The target is a HIT domain-containing protein.

Target sequence: MTDCIFCKIANGEVPAVKIWENKDFFASLDINPMNPGHTLVIPKKHNDYLFDLSDREYVELMLHAKFIAKKLKEKLNPKRIGMIVEGFAVPHVHIHLIPLNHGEELNFSRAKPASPEELNKMKEKIKK

Starting minibinder sequence: MTDEEHARIVLRLMREEKNYAVLKTLSEYVFYYLQMMPKDSEERKKLEEEKKDLMKQREKYRRQ

A model of the two together, with the target as the first chain:
């Protein structure tokens, strides 16, 4: 019913800088990162609200988010990975994973656009 | 598909959207795709102006 940007990315209508993908989920770099490596973990199936997911879908999403967070920690070496769920800016379930070195960095007002070149370079760093 | 075609897909979503937070995100995706087009391209300039006009027209939704 809802035709949204993440659905279009999931079915290949528009590109994103994907760092990981399986049949039902993908992880993509945020085009307005809060910090370098800011990543979104996204189910391909459209649901608007995280807590409306079935228990099985919810557990799968969280396990994938954990897997991606561990990869970001390993490859980017931040002190922590922060996690946010919000949903007002795109009505399609997604988890924000943000590399953090200080607590005050977890703030959407800090988000700035990254160039395609910057994001591709970050993708290579994460996937190596 | 071309970067122009990707930007036009997202502009179509913007025309149908009334939620300002979603509009801002769509506008950011249009900007992202336009950055892949040549800076002096006439079509990039047209699409940049269209995005700007849509955001102006949608300013009324900012105050939810």
């Amino acid at each position: 019913m809802t035709d949204c940007i993440f659905c279009k990315i999931a079915n290949g209508e528009v590109p994103a800088v994907k760092i990981w993908e399986n049949k039902d989920f993908f992880a993509s770099l945020d085009i307005n990162p809060m910090n370098p490596g800011h990543t979104l973990v996204i189910p391909k199936k459209h649901n608007d609200y995280l807590f409306d997911l079935s228990d099985r879908e919810y557990v799968e999403l969280m396990l994938h988010a954990k897997f991606i967070a561990k990869k970001l920690k390993e490859k980017l070496n931040p002190k922590r990975i922060g996690m946010i769920v919000e949903g007002f800016a795109v009505p399609h379930v997604h988890i924000h994973l943000i590399p953090l070195n200080h607590g005050e960095e977890l703030n959407f007002s800090r988000a700035k656009p990254a160039s395609p070149e910057e994001l591709n370079k970050m993708k290579e760093k994460i996937k190596k | 598909m071309t970067d122009e075609e990707h930007a036009r897909i997202v502009l179509r979503l913007m025309r149908e959207e009334k939620n300002y937070a979603v509009l801002k995100t769509l506008s950011e995706y249009v900007f992202y795709y336009l950055q892949m087009m040549p800076k002096d391209s006439e079509e990039r300039k047209k699409l940049e102006e269209e995005k700007k006009d849509l955001m102006k027209q949608r300013e009324k939704y900012r105050r939810q």

All structures and binding outcomes here are computed predictions, not measurements.

## Trial 1: L13M/E17T

Binder L13, in helix 1, rests against target D3, I5 and K8, while loop residue E17 has no consistent partner. When introduced into the starting binder, L13M/E17T is predicted to improve binding.

M13 keeps those contacts and adds target C4, T17 remains unengaged, and binder T25 loses its hydrogen bond to the target A89 backbone. The longer, more flexible methionine may fit this patch better, though neither replacement is tested alone. This variant becomes the working design.

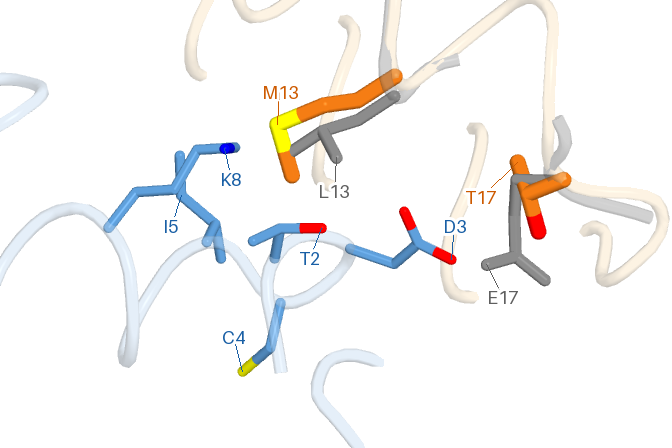
L13M/E17T with target T2, D3, C4, I5 and K8, showing old side chains in gray, new ones in orange and target residues in blue. In every panel, a dashed line is a polar contact in that particular model; the discussion ignores those that don't recur across predictions.

## Trial 2: Y29F/M36R

In binder helix 2, Y29 covers target I5, I9 and I31, and M36 meets target P116. The predicted consequence of Y29F/M36R is preserved binding.

Both new residues keep the same partners, suggesting that the Y29 hydroxyl is dispensable among these isoleucines. Target A89 trades binder T25 for A21, and binder Y32 reaches target V17. Neither replacement is kept.

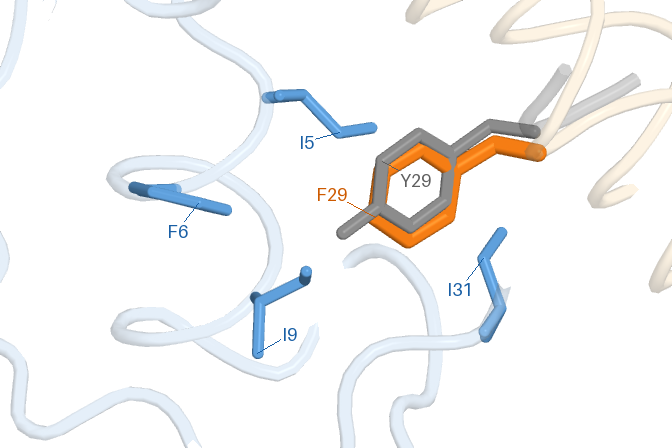
Y29F with target I5, F6, I9 and I31.

## Trial 3: Y29Q/Y32F

Binder Y29 lies on the three target isoleucines, and Y32, a turn along, contacts target I31, P116 and L119. By prediction, Y29Q/Y32F is likely a large setback.

Q29 loses target I9, F32 adds target V17, and target A89 again trades binder T25 for A21. A polar amide probably covers the hydrophobic patch poorly compared with a ring, although its effect is not isolated. The working design stands.

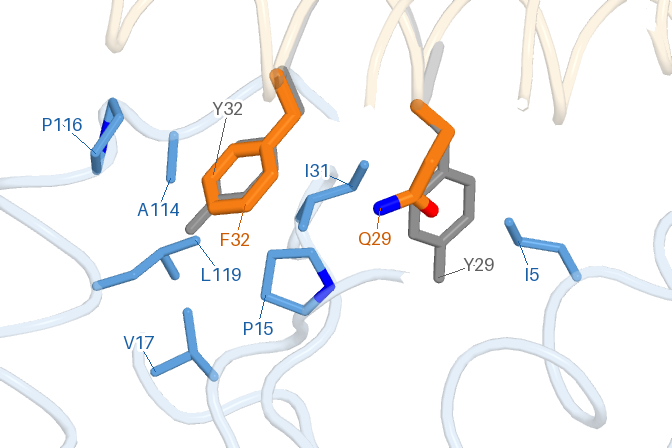
Y29Q/Y32F with target I5, P15, V17, I31, P116 and L119.

## Trial 4: H6A/Y32F

Binder H6, in helix 1, touches target V14 and P15, and Y32 sits against target I31, P116 and L119. If H6A/Y32F is made, binding is expected to be poorer.

A6 retains both partners and F32 adds target V17. Binder T25 leaves target A89, but it does so without apparent cost in trial 2, so the contacts do not explain the decline. The pair is dropped.

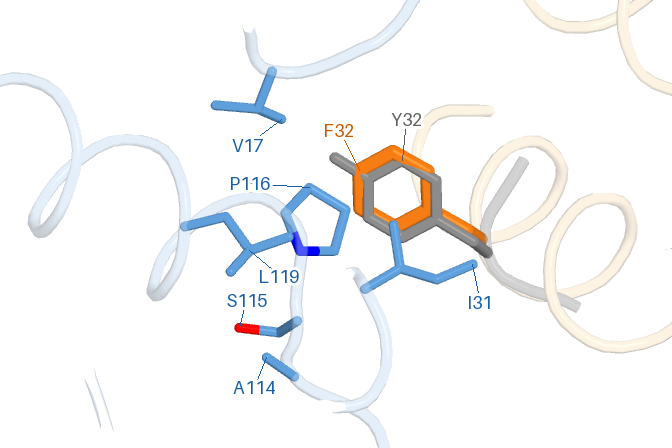
Y32F with target V17, I31, P116 and L119.

## Trial 5: E28Q/Y29K

Binder E28, in helix 2, hydrogen-bonds to target N32, beside Y29 on the isoleucine patch. Checked in silico, E28Q/Y29K looks like a major downgrade.

The binder can no longer be placed reliably, so its new contacts are unknown. Glutamine can still hydrogen-bond, making the cost of burying a charged lysine among isoleucines the likelier cause. Both replacements are discarded.

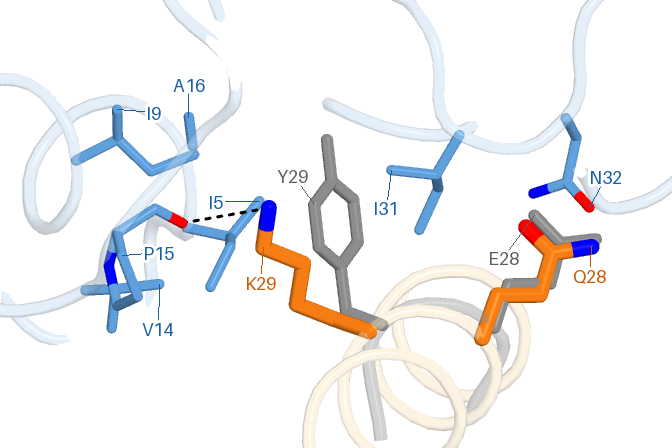
E28Q/Y29K with target I5, I9, I31 and N32.

## Trial 6: M1Q/E16R/A21R

Binder M1, at the chain's start, grazes target E13. E16 in helix 1 lies near the similarly charged target D3, and A21 in helix 2 only brushes target F88 and A89. With M1Q/E16R/A21R, predicted binding goes up.

R16 forms a salt bridge with target D3, and R21 lies against target F88. Q1 stays marginal, and binder T25 loses target A89. Turning repulsion into attraction and reaching an aromatic ring could both help, but their shares cannot be separated. All three replacements join the working design.

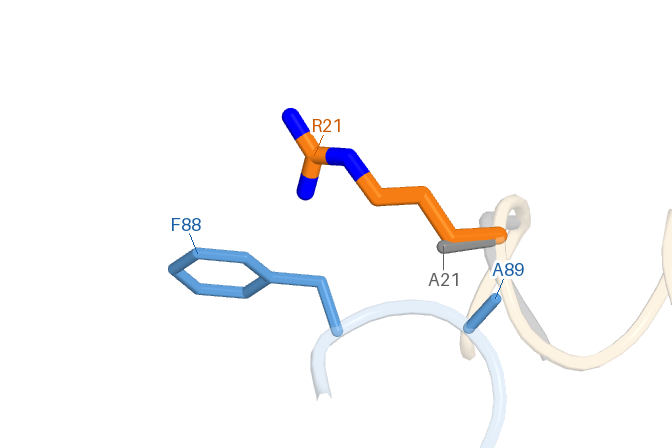
A21R with target F88 and A89.

## Trial 7: H6A/E28L/Y32F

Binder H6 contacts target V14 and P15, E28 hydrogen-bonds to target N32, and Y32 covers target I31, P116 and L119. When introduced into the working design, H6A/E28L/Y32F has no appreciable effect on modelled binding.

A6 keeps its partners, L28 touches target N32 without the hydrogen bond, and F32 adds target V17. The decline of trial 4 does not recur, which could reflect either E28L or the updated working design. Nothing is carried forward.

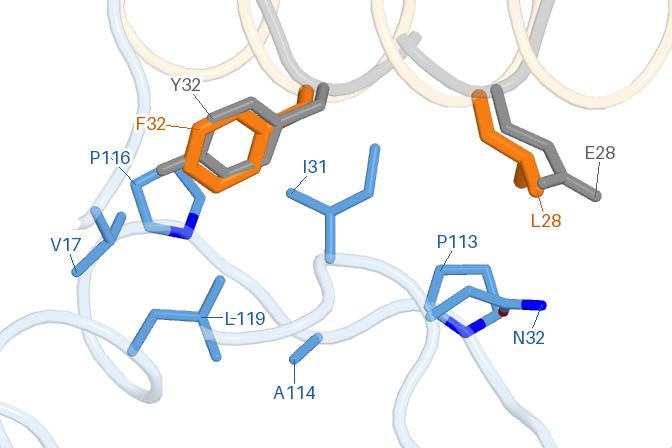
E28L/Y32F with target V17, I31, N32, P116 and L119.

## Trial 8: Q1R/V10E/Y33W

Binder Q1 skims target E13, and V10 in helix 1 lightly touches target I5 and V14. Y33 in helix 2 rests on target V14 and P15 and hydrogen-bonds to that proline's backbone. The computed consequence of Q1R/V10E/Y33W is greatly weakened binding.

No dependable bound arrangement emerges. E10 may bring charge too near hydrophobic residues, while the bulkier W33 lacks tyrosine's hydroxyl, but no single replacement can be blamed. The working design is unchanged.

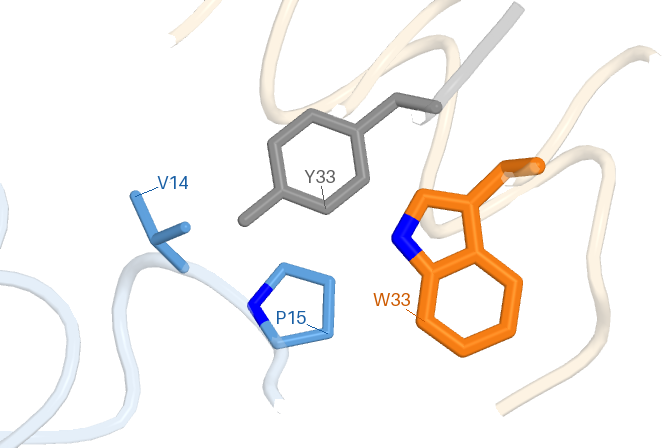
Y33W with target V14 and P15.

## Trial 9: H6A/F31R

Binder H6 meets target V14 and P15, and F31 in helix 2 leans on target P113. H6A/F31R is predicted to be a wash.

Those contacts persist, and R31 adds hydrogen bonds to the target backbone at I31 and A114. Binder R21 gains target A89 and binder Y32 gains target V17, but binder E28 loses target N32 entirely. The gains and losses may cancel. Neither replacement is adopted.

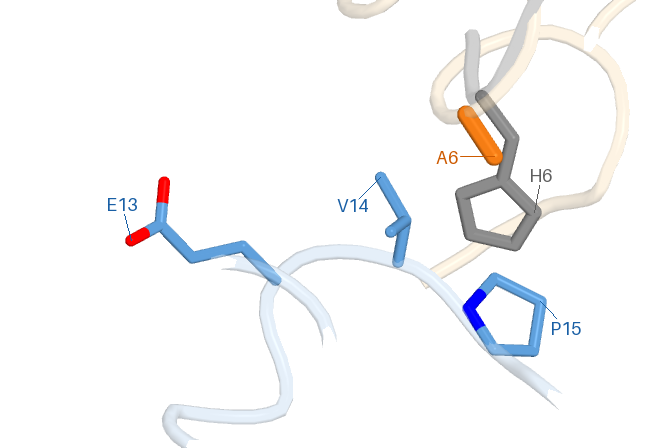
H6A with target E13, V14 and P15.

## Trial 10: E28L/Y32F

Binder E28 hydrogen-bonds to target N32, and Y32 contacts target I31, P116 and L119. If E28L/Y32F is made, binding is expected to be comparable.

L28 stays against target N32, F32 adds target V17, and binder R21 reaches target A89. The lost hydrogen bond seems to be worth little, perhaps because water can supply a substitute. The working design stays as it is.

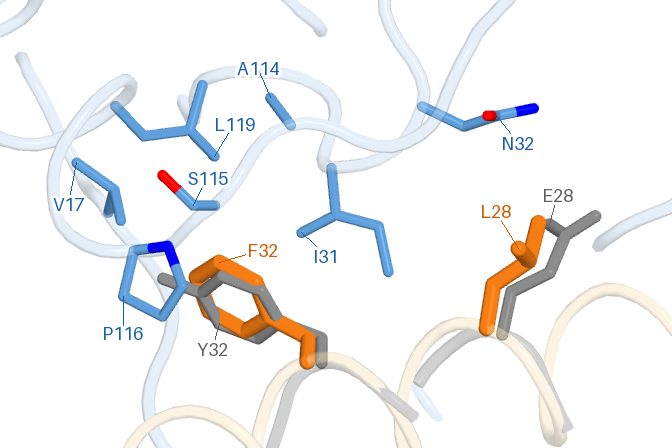
E28L/Y32F with target V17, I31, N32, P116 and L119.

## Trial 11: D3P/Y32F

Binder D3, early in helix 1, makes no lasting target contact, while Y32 sits on target I31, P116 and L119. Checked in silico, D3P/Y32F looks like a wash.

P3 remains off the interface, F32 again adds target V17, and binder F31 loses target P113. Proline is often tolerated at the start of a helix, and phenylalanine preserves the ring, which may explain the result. The pair is not kept.

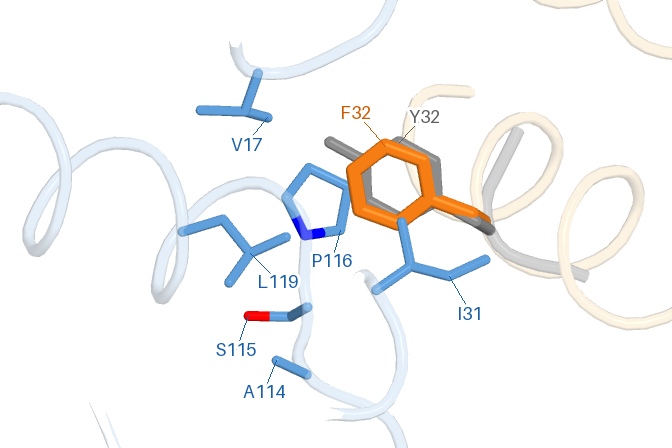
Y32F with target V17, I31, P116 and L119.

## Trial 12: M13K/T25I/M36V

Binder M13 nestles against target D3, C4, I5 and K8. In helix 2, T25 touches target V90 and M36 touches target P116. With M13K/T25I/M36V, predicted binding goes down sharply.

The binder's position becomes uncertain. Lysine could pair with target D3, but it also brings positive charge near target I5 and K8. The larger I25 or the shorter, less helix-friendly V36 may contribute too. All three are dropped.

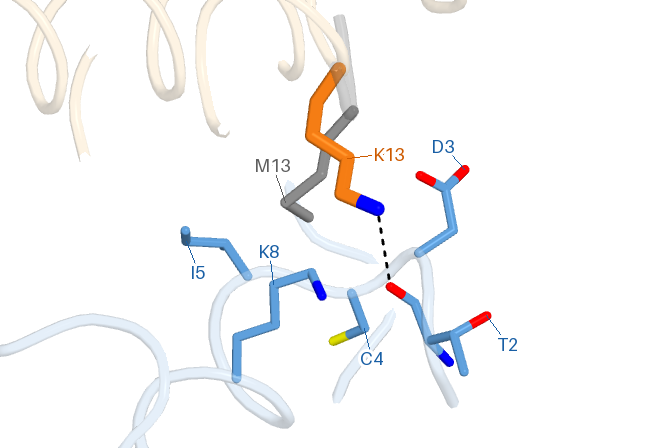
M13K with target T2, D3, C4, I5 and K8.

## Trial 13: H6A/E28L/Q35N

Binder H6 touches target V14 and P15, E28 hydrogen-bonds to target N32, and Q35 in helix 2 meets target P116. When introduced into the working design, H6A/E28L/Q35N leaves predicted binding about the same.

Each new residue keeps its neighbors, although L28 gives up the hydrogen bond. Shorter side chains at positions 6 and 35 apparently still reach far enough. The working design is retained.

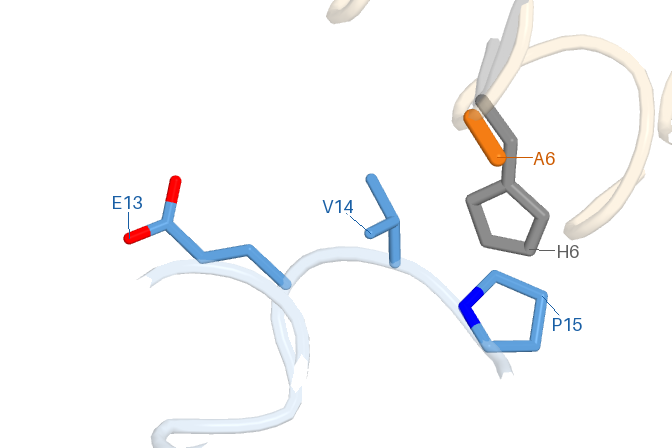
H6A with target E13, V14 and P15.

## Trial 14: H6T/R16L/Y32E

Binder H6 rests on target V14 and P15, R16 pairs with target D3, and Y32 covers target I31, P116 and L119. The modelled consequence of H6T/R16L/Y32E is much weaker binding.

The predicted complex is too uncertain to give contacts. Leucine cannot form the salt bridge, and glutamate puts charge where a ring covered nonpolar surface. Both are plausible causes, and H6T cannot be excluded. The variant is set aside.

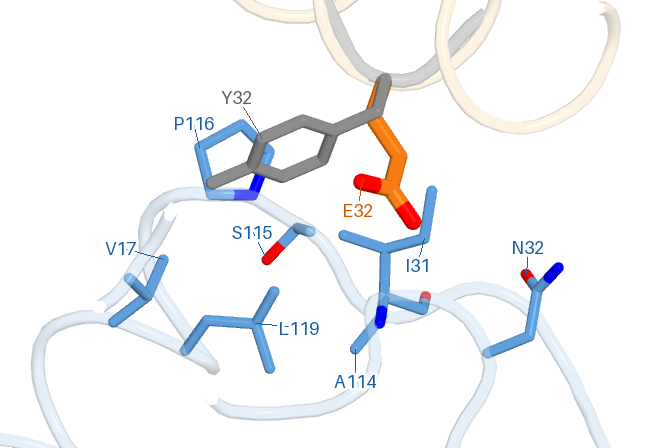
Y32E laid onto the earlier design's pose, with target V17, I31, N32, P116 and L119.

## Trial 15: H6A/E28L

Binder H6 lies against target V14 and P15, and E28 hydrogen-bonds to target N32. By prediction, H6A/E28L is likely a wash.

A6 and L28 touch the same residues, without the hydrogen bond. This again suggests that the working design needs neither the histidine ring nor this carboxylate. Neither replacement is carried forward.

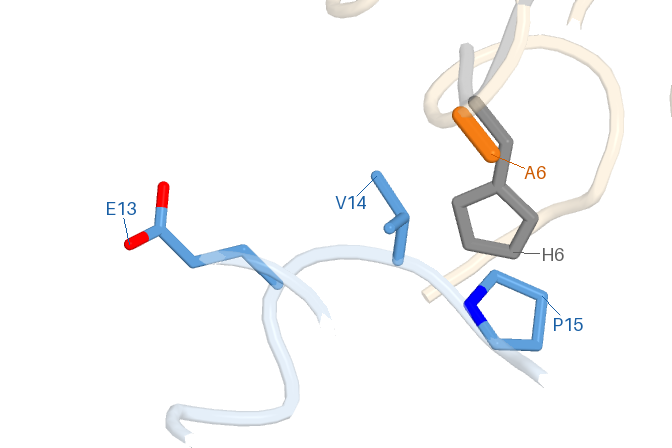
H6A with target E13, V14 and P15.

## Trial 16: R21G/Y29E/M36D

Along binder helix 2, R21 contacts target F88, Y29 covers target I5, I9 and I31, and M36 meets target P116. If R21G/Y29E/M36D is made, binding is expected to be far poorer.

The binder has no trustworthy placement. Carboxylates would face two nonpolar sites, while glycine removes a side chain and may loosen the helix. The result fits the other losses of a ring at position 29, though the effects are mixed together. The variant is discarded.

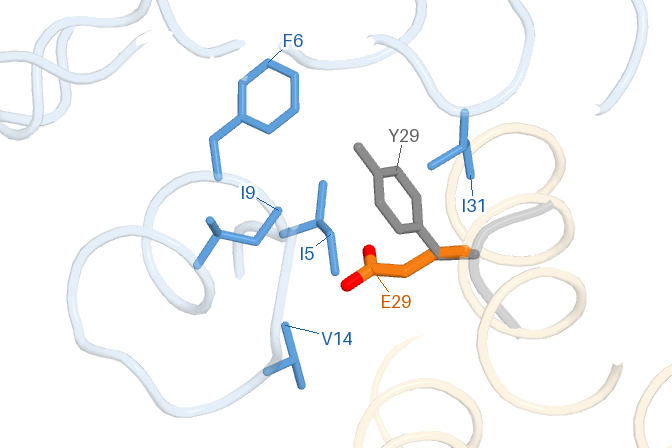
Y29E laid onto the earlier design's pose, with target I5, F6, I9, V14 and I31.

## Best design overall

The working design from trial 6 is the best, carrying M1Q/L13M/E16R/E17T/A21R. It is predicted to bind far better than the start, and its interface is modelled with confidence.

Final sequence: QTDEEHARIVLRMMRRTKNYRVLKTLSEYVFYYLQMMPKDSEERKKLEEEKKDLMKQREKYRRQ

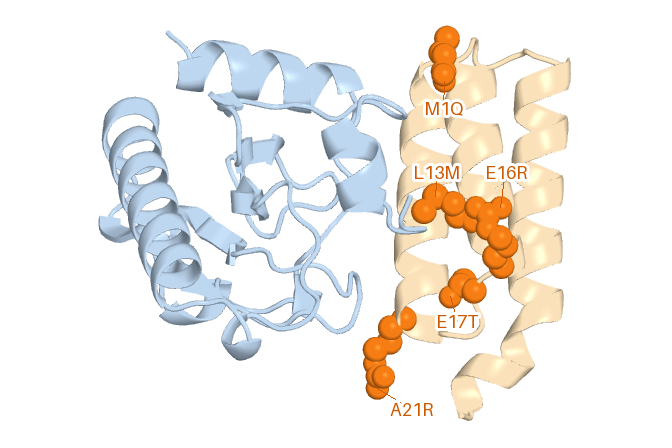
The final complex, with the target in pale blue, the binder in pale orange and side chains that differ from the start as orange spheres.

## What this target wants from a binder

The predictions favor an aromatic face on binder helix 2. Position 29 takes tyrosine or phenylalanine against target I5, I9 and I31. Position 32 takes tyrosine, or in several combinations phenylalanine, against target I31, P116 and L119. Binder Y33 supplies a ring and a hydrogen bond at target P15.

Around this face, they favor methionine at binder position 13 against target C4 and I5, arginine at 16 opposite target D3, and arginine at 21 against target F88. Binder I9, V22 and L26 add nonpolar contacts but are never varied. Binder positions 6, 28, 31 and 35 can accept some changes, with no predicted gain.

The predictions argue against swapping the ring at binder position 29 for a polar or charged side chain. They also caution against charge near the hydrophobic contacts at 10, 13 and 32, and against losing R16 or Y33. Every trial combines replacements, so each single-position preference remains an inference.